# Fitting a minibinder to a cupin domain

The binder covers a patch of strands and loops on its target, a cupin domain-containing protein. The strands offer a mix of polar and aliphatic side chains, while the loops carry prolines, histidines and acidic residues. All structures and binding effects described here are computed, not measured.

Target sequence: MESSEATPTPPVTPTERETLADLEGTPHSRVFEGEPQTIRLTLGAGERVPPHQHPDRQIVFHLLEGRVDVTLDETVYEVTAGEAVRFDGNQDISPEALEDSTALLVLAPRAAES

Starting binder, 74 residues: GKVSKEELKRLKKEAERKAIEKLKKKYGEEFRVVSIFDLGYGRNKDYVDFLVFLEDKKGREYASYERVRRINRQ

Here is the predicted structure of the unmutated complex.
Amino acid sequence: MESSEATPTPPVTPTERETLADLEGTPHSRVFEGEPQTIRLTLGAGERVPPHQHPDRQIVFHLLEGRVDVTLDETVYEVTAGEAVRFDGNQDISPEALEDSTALLVLAPRAAES
Amino acid sequence: GKVSKEELKRLKKEAERKAIEKLKKKYGEEFRVVSIFDLGYGRNKDYVDFLVFLEDKKGREYASYERVRRINRQ
Repeated sequence: MESSEATPTPPVTPTERETLADLEGTPHSRVFEGEPQTIRLTLGAGERVPPHQHPDRQIVFHLLEGRVDVTLDETVYEVTAGEAVRFDGNQDISPEALEDSTALLVLAPRAAES
Repeated sequence: GKVSKEELKRLKKEAERKAIEKLKKKYGEEFRVVSIFDLGYGRNKDYVDFLVFLEDKKGREYASYERVRRINRQ
């Protein structure tokens, strides 16, 4: 029926819930389907993810347990349990766990800005 | 929208091919895919995003972000 026209309020989508510890897959596990992209990152002590980018994303990295060095291009940021860091996905990203670590990542679309 | 098993398999193969080609161009070496992670849809639902994990012949680890067009839409 209508949809191509500007509708003021779309229906509320169902609320989703997940228990992070129950998810399968490491180092990355997708927490929810679709936007915003939400990832559980699990790294054992000494493990790392090689440098990679997430073009056109702003990333919230919230460390739930452990201690992780997040290298962003040439700068290392030490993140400890309870901290959240927000950074641009248009750079080389490489987390390395100093302890067994679990983080929640939300990859939000970047606003168009010059 | 849900992606069929067959479509996801095709998209993963394409992401892997793109990652290997990109790294070979960048480093001049051969790579093998170790695993692939499906990040899901981006803002444009015509594409699916992947992280591809690779190794060179010496076992050094690499990762590559790949965006693959879904289905036969252009």

The binder meets this surface with three strands and a loop. Each variant is made from, and compared with, the best design so far, called the parent.

## E61K

The predicted consequence of E61K is greatly weakened binding. Glu61, on the binder's third strand, only grazes target Arg48 and Pro50, yet with lysine the binder cannot be placed reliably. Losing a negative charge near Arg48 may be responsible.

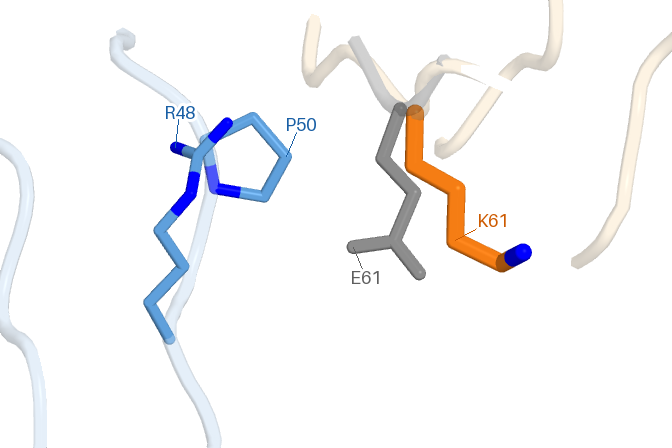
E61K laid onto the parent's pose near target Arg48 and Pro50, with the old side chain gray, the new one orange and target residues blue. Dashes in these pictures mark polar contacts in a single prediction; the text goes by what most predictions agree on, which may be fewer bonds.

## F37S, E61V and Y62V

This variant looks like a worse binder than the parent in the prediction. Binder Phe37, on the first strand, lies against target His28, Ser29, Arg30 and Ile39, whereas serine holds no lasting contact. The binder sits differently, with third-strand Val61 meeting target His52 and Gln53, and Val62 meeting target Pro55. These contacts may not make up for the lost ring.

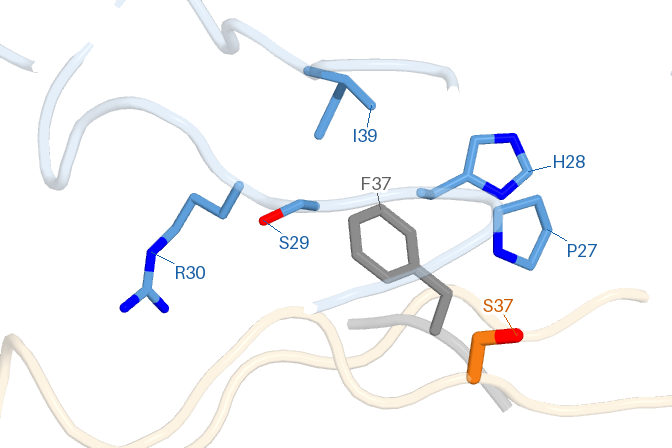
F37S with target Pro27, His28, Ser29, Arg30 and Ile39.

## R43I

Modelled against the target, R43I gains affinity. In the binder's loop, Arg43 touches target Pro109 and hydrogen-bonds to Glu35 and Arg110. Isoleucine gives up those bonds and rests against target Asp56, Arg57 and Pro109, while binder Asp38 loses its backbone hydrogen bond to target Arg30. A compact, uncharged side chain plausibly suits a spot beside a proline and an arginine. R43I is carried forward.

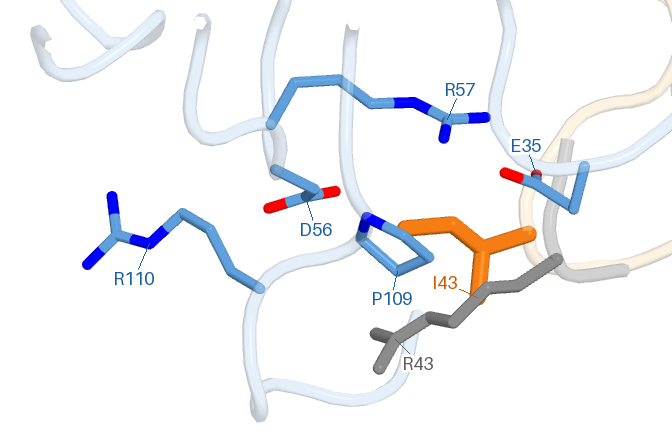
R43I with target Glu35, Asp56, Arg57, Pro109 and Arg110.

## K2L, I43T, L51N and E61S

Together these substitutions are expected to weaken binding sharply, and no dependable pose emerges. Two hydrophobic binder residues turn polar: Ile43, against target Pro109, and second-strand Leu51, against target His52. Either could matter, as could the loss of binder Glu61.

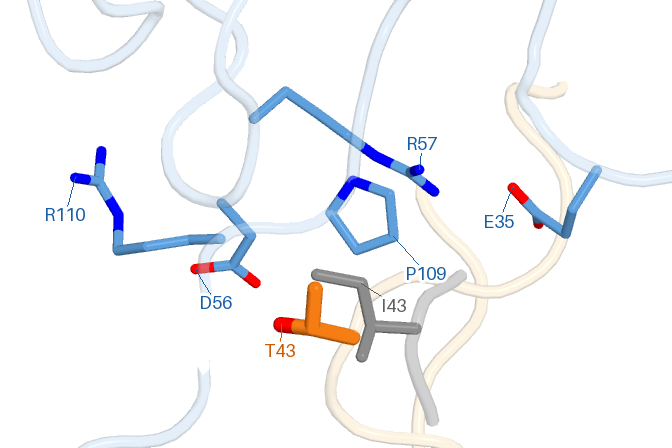
I43T with target Glu35, Asp56, Arg57, Pro109 and Arg110.

## F53Y

As modelled, F53Y looks like a poorer binder than the parent. Phe53, on the binder's second strand, contacts target His28, Val49 and Pro50. Tyrosine keeps all three, reaches Pro27 and hydrogen-bonds to His28, so the contacts do not explain the loss. Stripping water from the hydroxyl may cost more than the new bond returns.

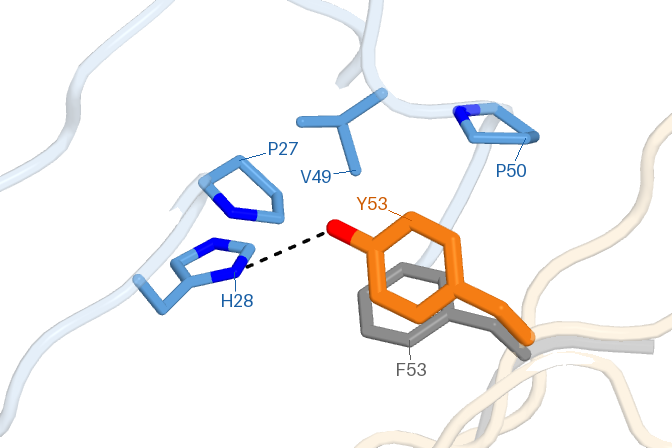
F53Y with target Pro27, His28, Val49 and Pro50.

## F37N, G40Y, I43W and N44S

This variant shows a large loss in computed affinity. Binder Asn37 trades broad packing for hydrogen bonds to target His28, and binder Tyr40 gains contacts with target Gly34, Glu35 and Gln37. In the binder's loop, Trp43 merely brushes target Glu35, position 44 stays out of contact, and Tyr41 loses its backbone bond to target Gln37. The added bulk may unseat this loop.

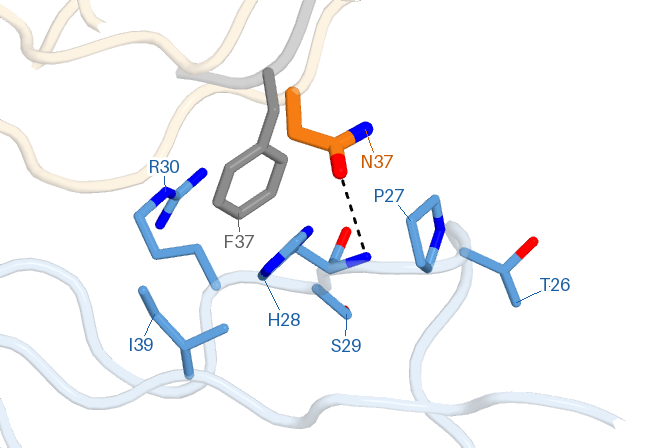
F37N with target Thr26 through Arg30, and Ile39.

## F37L, D38I, L39F and R67L

The predicted result is much weaker binding, with no trustworthy placement. Three neighboring first-strand contacts change at once: binder Phe37 around target His28, binder Asp38 in its salt bridge to target Arg30, and binder Leu39 against target His54. Isoleucine cannot form that bridge, though its share of the loss is unknown.

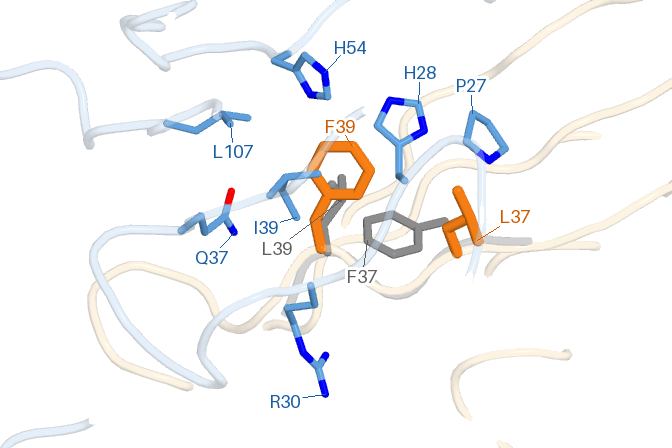
L39F and F37L with target residues including His28, Arg30, Ile39 and His54.

## K2W, V3I, F37N and L39Y

This variant looks like a better binder than the parent in the computed complex. Binder Leu39 touches target His54 and bonds through its backbone to target Gln37. Tyrosine instead spans target His28, Ile39, His54 and Leu107 and hydrogen-bonds to His28, suggesting that a polar-tipped ring suits this mixed surface. Binder Asn37 also bonds to His28, as it does in the earlier F37N variant, so those bonds alone guarantee nothing.

Near the binder's N-terminus, Trp2 reaches target Arg30 and Glu33 where lysine has no stable contact, while position 3 stays clear. Binder Tyr41 gains a backbone bond with target Glu33, although binder Ile43 leaves target Asp56 and binder Phe53 leaves target His28. All four substitutions are carried forward, and none can be credited alone.

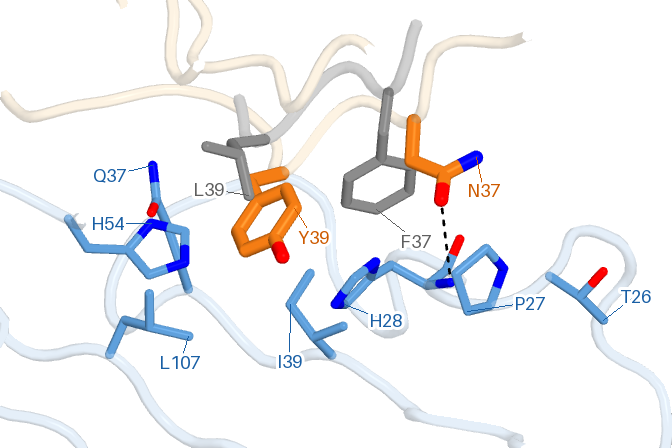
L39Y and F37N with target residues including His28, Ile39, His54 and Leu107.

## I43L, E61R and R67K

Set against the target, this variant suffers a large predicted drop in affinity. Binder Leu43 keeps target Pro109 but loses Glu35, and neither Arg61 nor Lys67 holds a contact. The salt bridge from binder Asp49 to target Arg57 also disappears. Given E61K, the positive charge at position 61 is a reasonable suspect.

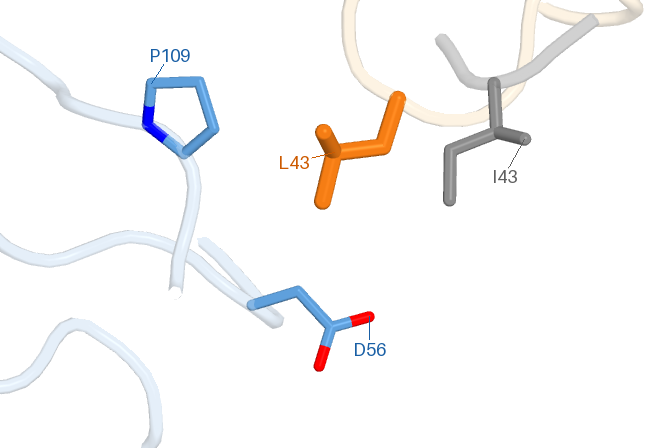
I43L near target Asp56 and Pro109, with the parent laid onto the new pose.

## Y39A, I43N and E61L

The expected consequence is severely weakened binding, and the pose becomes uncertain. Alanine removes the binder ring that spans target His28 and His54, while asparagine puts a polar group where binder Ile43 meets target Pro109. Lost packing is a likely cause, but E61L may contribute.

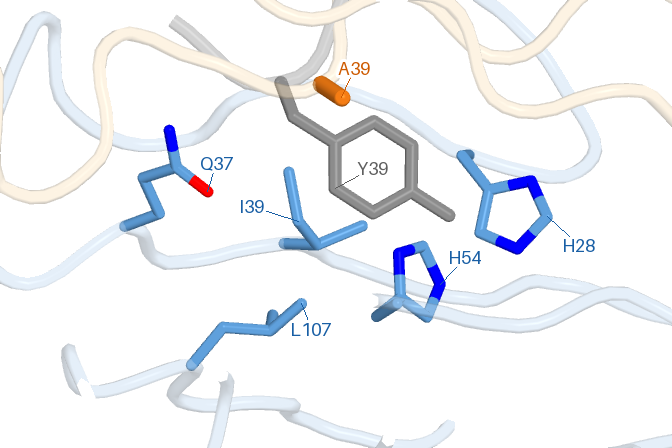
Y39A laid onto the parent's pose, with target His28, Gln37, Ile39, His54 and Leu107.

## N37Y, Y39F, F53Y and A63S

In the prediction, this variant looks like a weaker binder than the parent. Binder Tyr37 lies along target Thr26 to His28 and binder Phe39 keeps its packing, but both positions lose their hydrogen bonds to His28. New bonds from binder Tyr53 to target His28 and from binder Ser63 to the backbone of target Pro50 apparently do not compensate. F53Y is also unfavorable alone in an earlier parent.

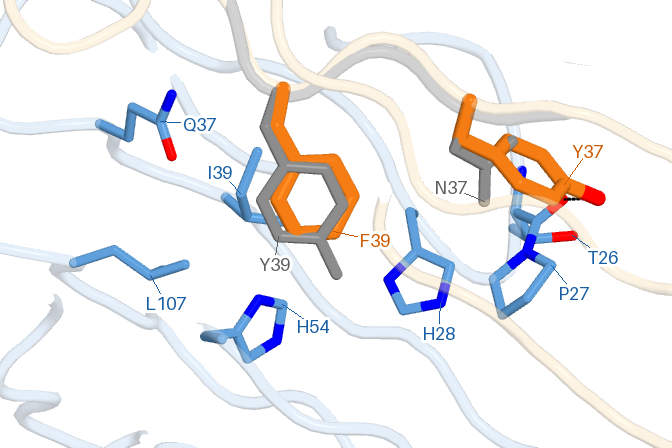
Y39F and N37Y with target residues including Thr26, His28, Ile39 and His54.

## D38H

Modelled against the target, D38H loses a great deal of affinity. Binder Asp38 forms a salt bridge with target Arg30. Histidine still touches and hydrogen-bonds to that arginine, but is mostly neutral, and binder Asn37 loses its bond to the backbone of target His28. This single substitution suggests that the charge itself matters.

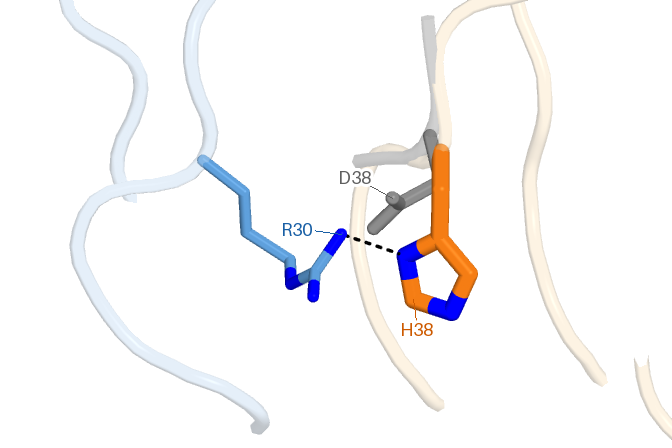
D38H with target Arg30.

## S35N, K57E and R67K

The computed consequence is strengthened binding. On the binder's third strand, Arg67 sits near the like charge of target Arg57, whereas lysine forms a salt bridge with target Asp56. First-strand Asn35, unlike serine, bonds to the backbone of target Thr26, as binder Asn37 now does too. Binder position 57 makes no lasting contact either way. R67K forms no such bridge in its earlier appearance, so its value may depend on context. All three are carried forward.

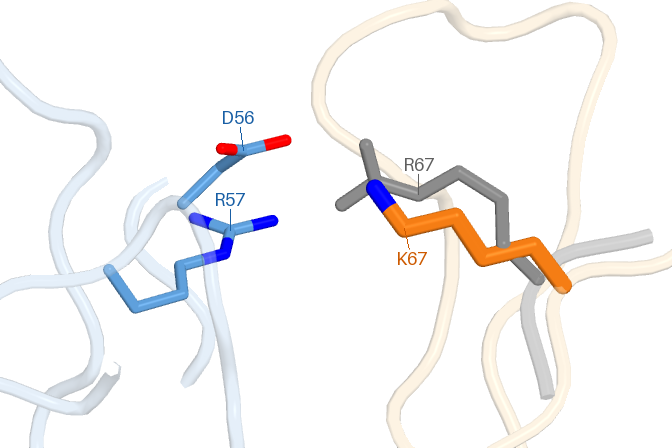
R67K with target Asp56 and Arg57.

## L51A

As computed, L51A looks like a far worse binder than the parent. Binder Leu51 presses against target His52, and with alanine no convincing pose is found. A methyl group is probably too short to fill that space.

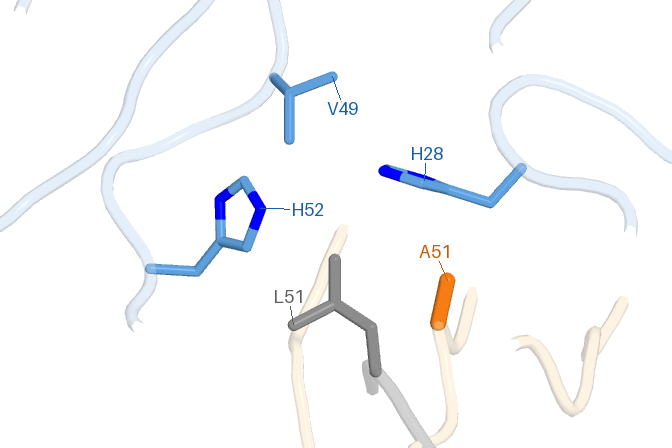
L51A with target His28, Val49 and His52.

## Y39P

Y39P brings a steep loss in predicted affinity and leaves the placement unresolved. Proline removes the binder ring that meets target His28, Ile39, His54 and Leu107. Its constrained backbone, which lacks an amide hydrogen, may also distort the first strand.

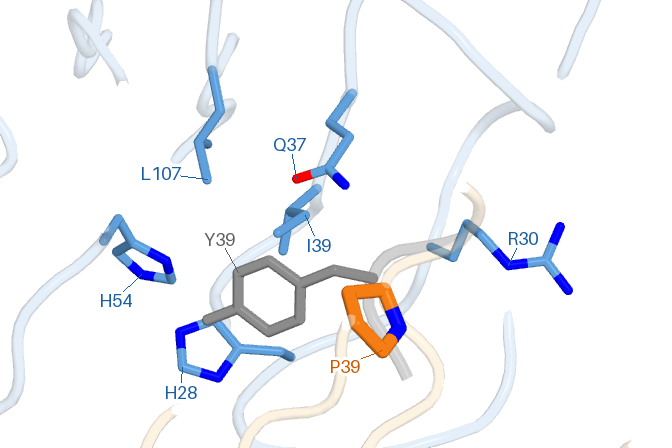
Y39P with target residues including His28, Ile39, His54 and Leu107.

## G42Y

G42Y is predicted to weaken binding greatly. Gly42, in the binder's loop, only skims target Glu35, Gln37 and Arg57, yet tyrosine leaves no reliable pose. There may be no room for a ring, or the loop may need backbone angles that favor glycine.

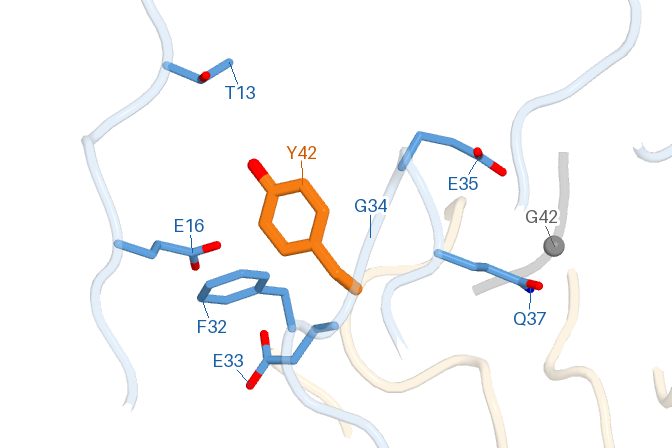
G42Y laid onto the parent's pose, with target residues including Glu33, Gly34, Glu35 and Gln37.

## The resulting design

The best design carries K2W, V3I, S35N, F37N, L39Y, R43I, K57E and R67K. It is predicted to bind far better than the starting binder, and its interface is modelled with confidence.

Final sequence: GWISKEELKRLKKEAERKAIEKLKKKYGEEFRVVNINDYGYGINKDYVDFLVFLEDEKGREYASYEKVRRINRQ

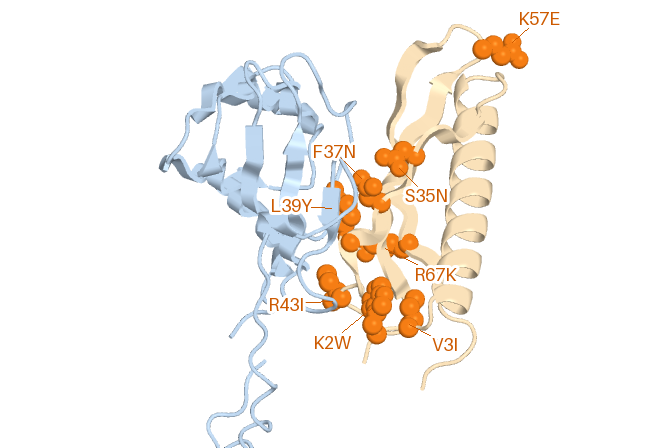
The whole final complex, with the target pale blue, the binder pale orange and side chains that differ from the start as orange spheres.

## What this target wants from a binder

On the binder's first strand, the predictions favor an acid at 38 for target Arg30 and a tyrosine at 39 for the surface between target His28 and His54. Asparagines at 35 and 37, tryptophan at 2 and lysine at 67 add contacts, though these, like the tyrosine, are gained only in combinations.

Hydrophobic packing is favored at three further binder positions: isoleucine at 43 against target Pro109, leucine at 51 against target His52, and phenylalanine at 53 against target Val49 and Pro50.

The predictions argue against shrinking binder positions 39 or 51, neutralizing 38, adding a hydroxyl at 53, putting bulk at 42 or placing a positive charge at 61. The last two hardly touch the target, yet are best left as glycine and glutamate.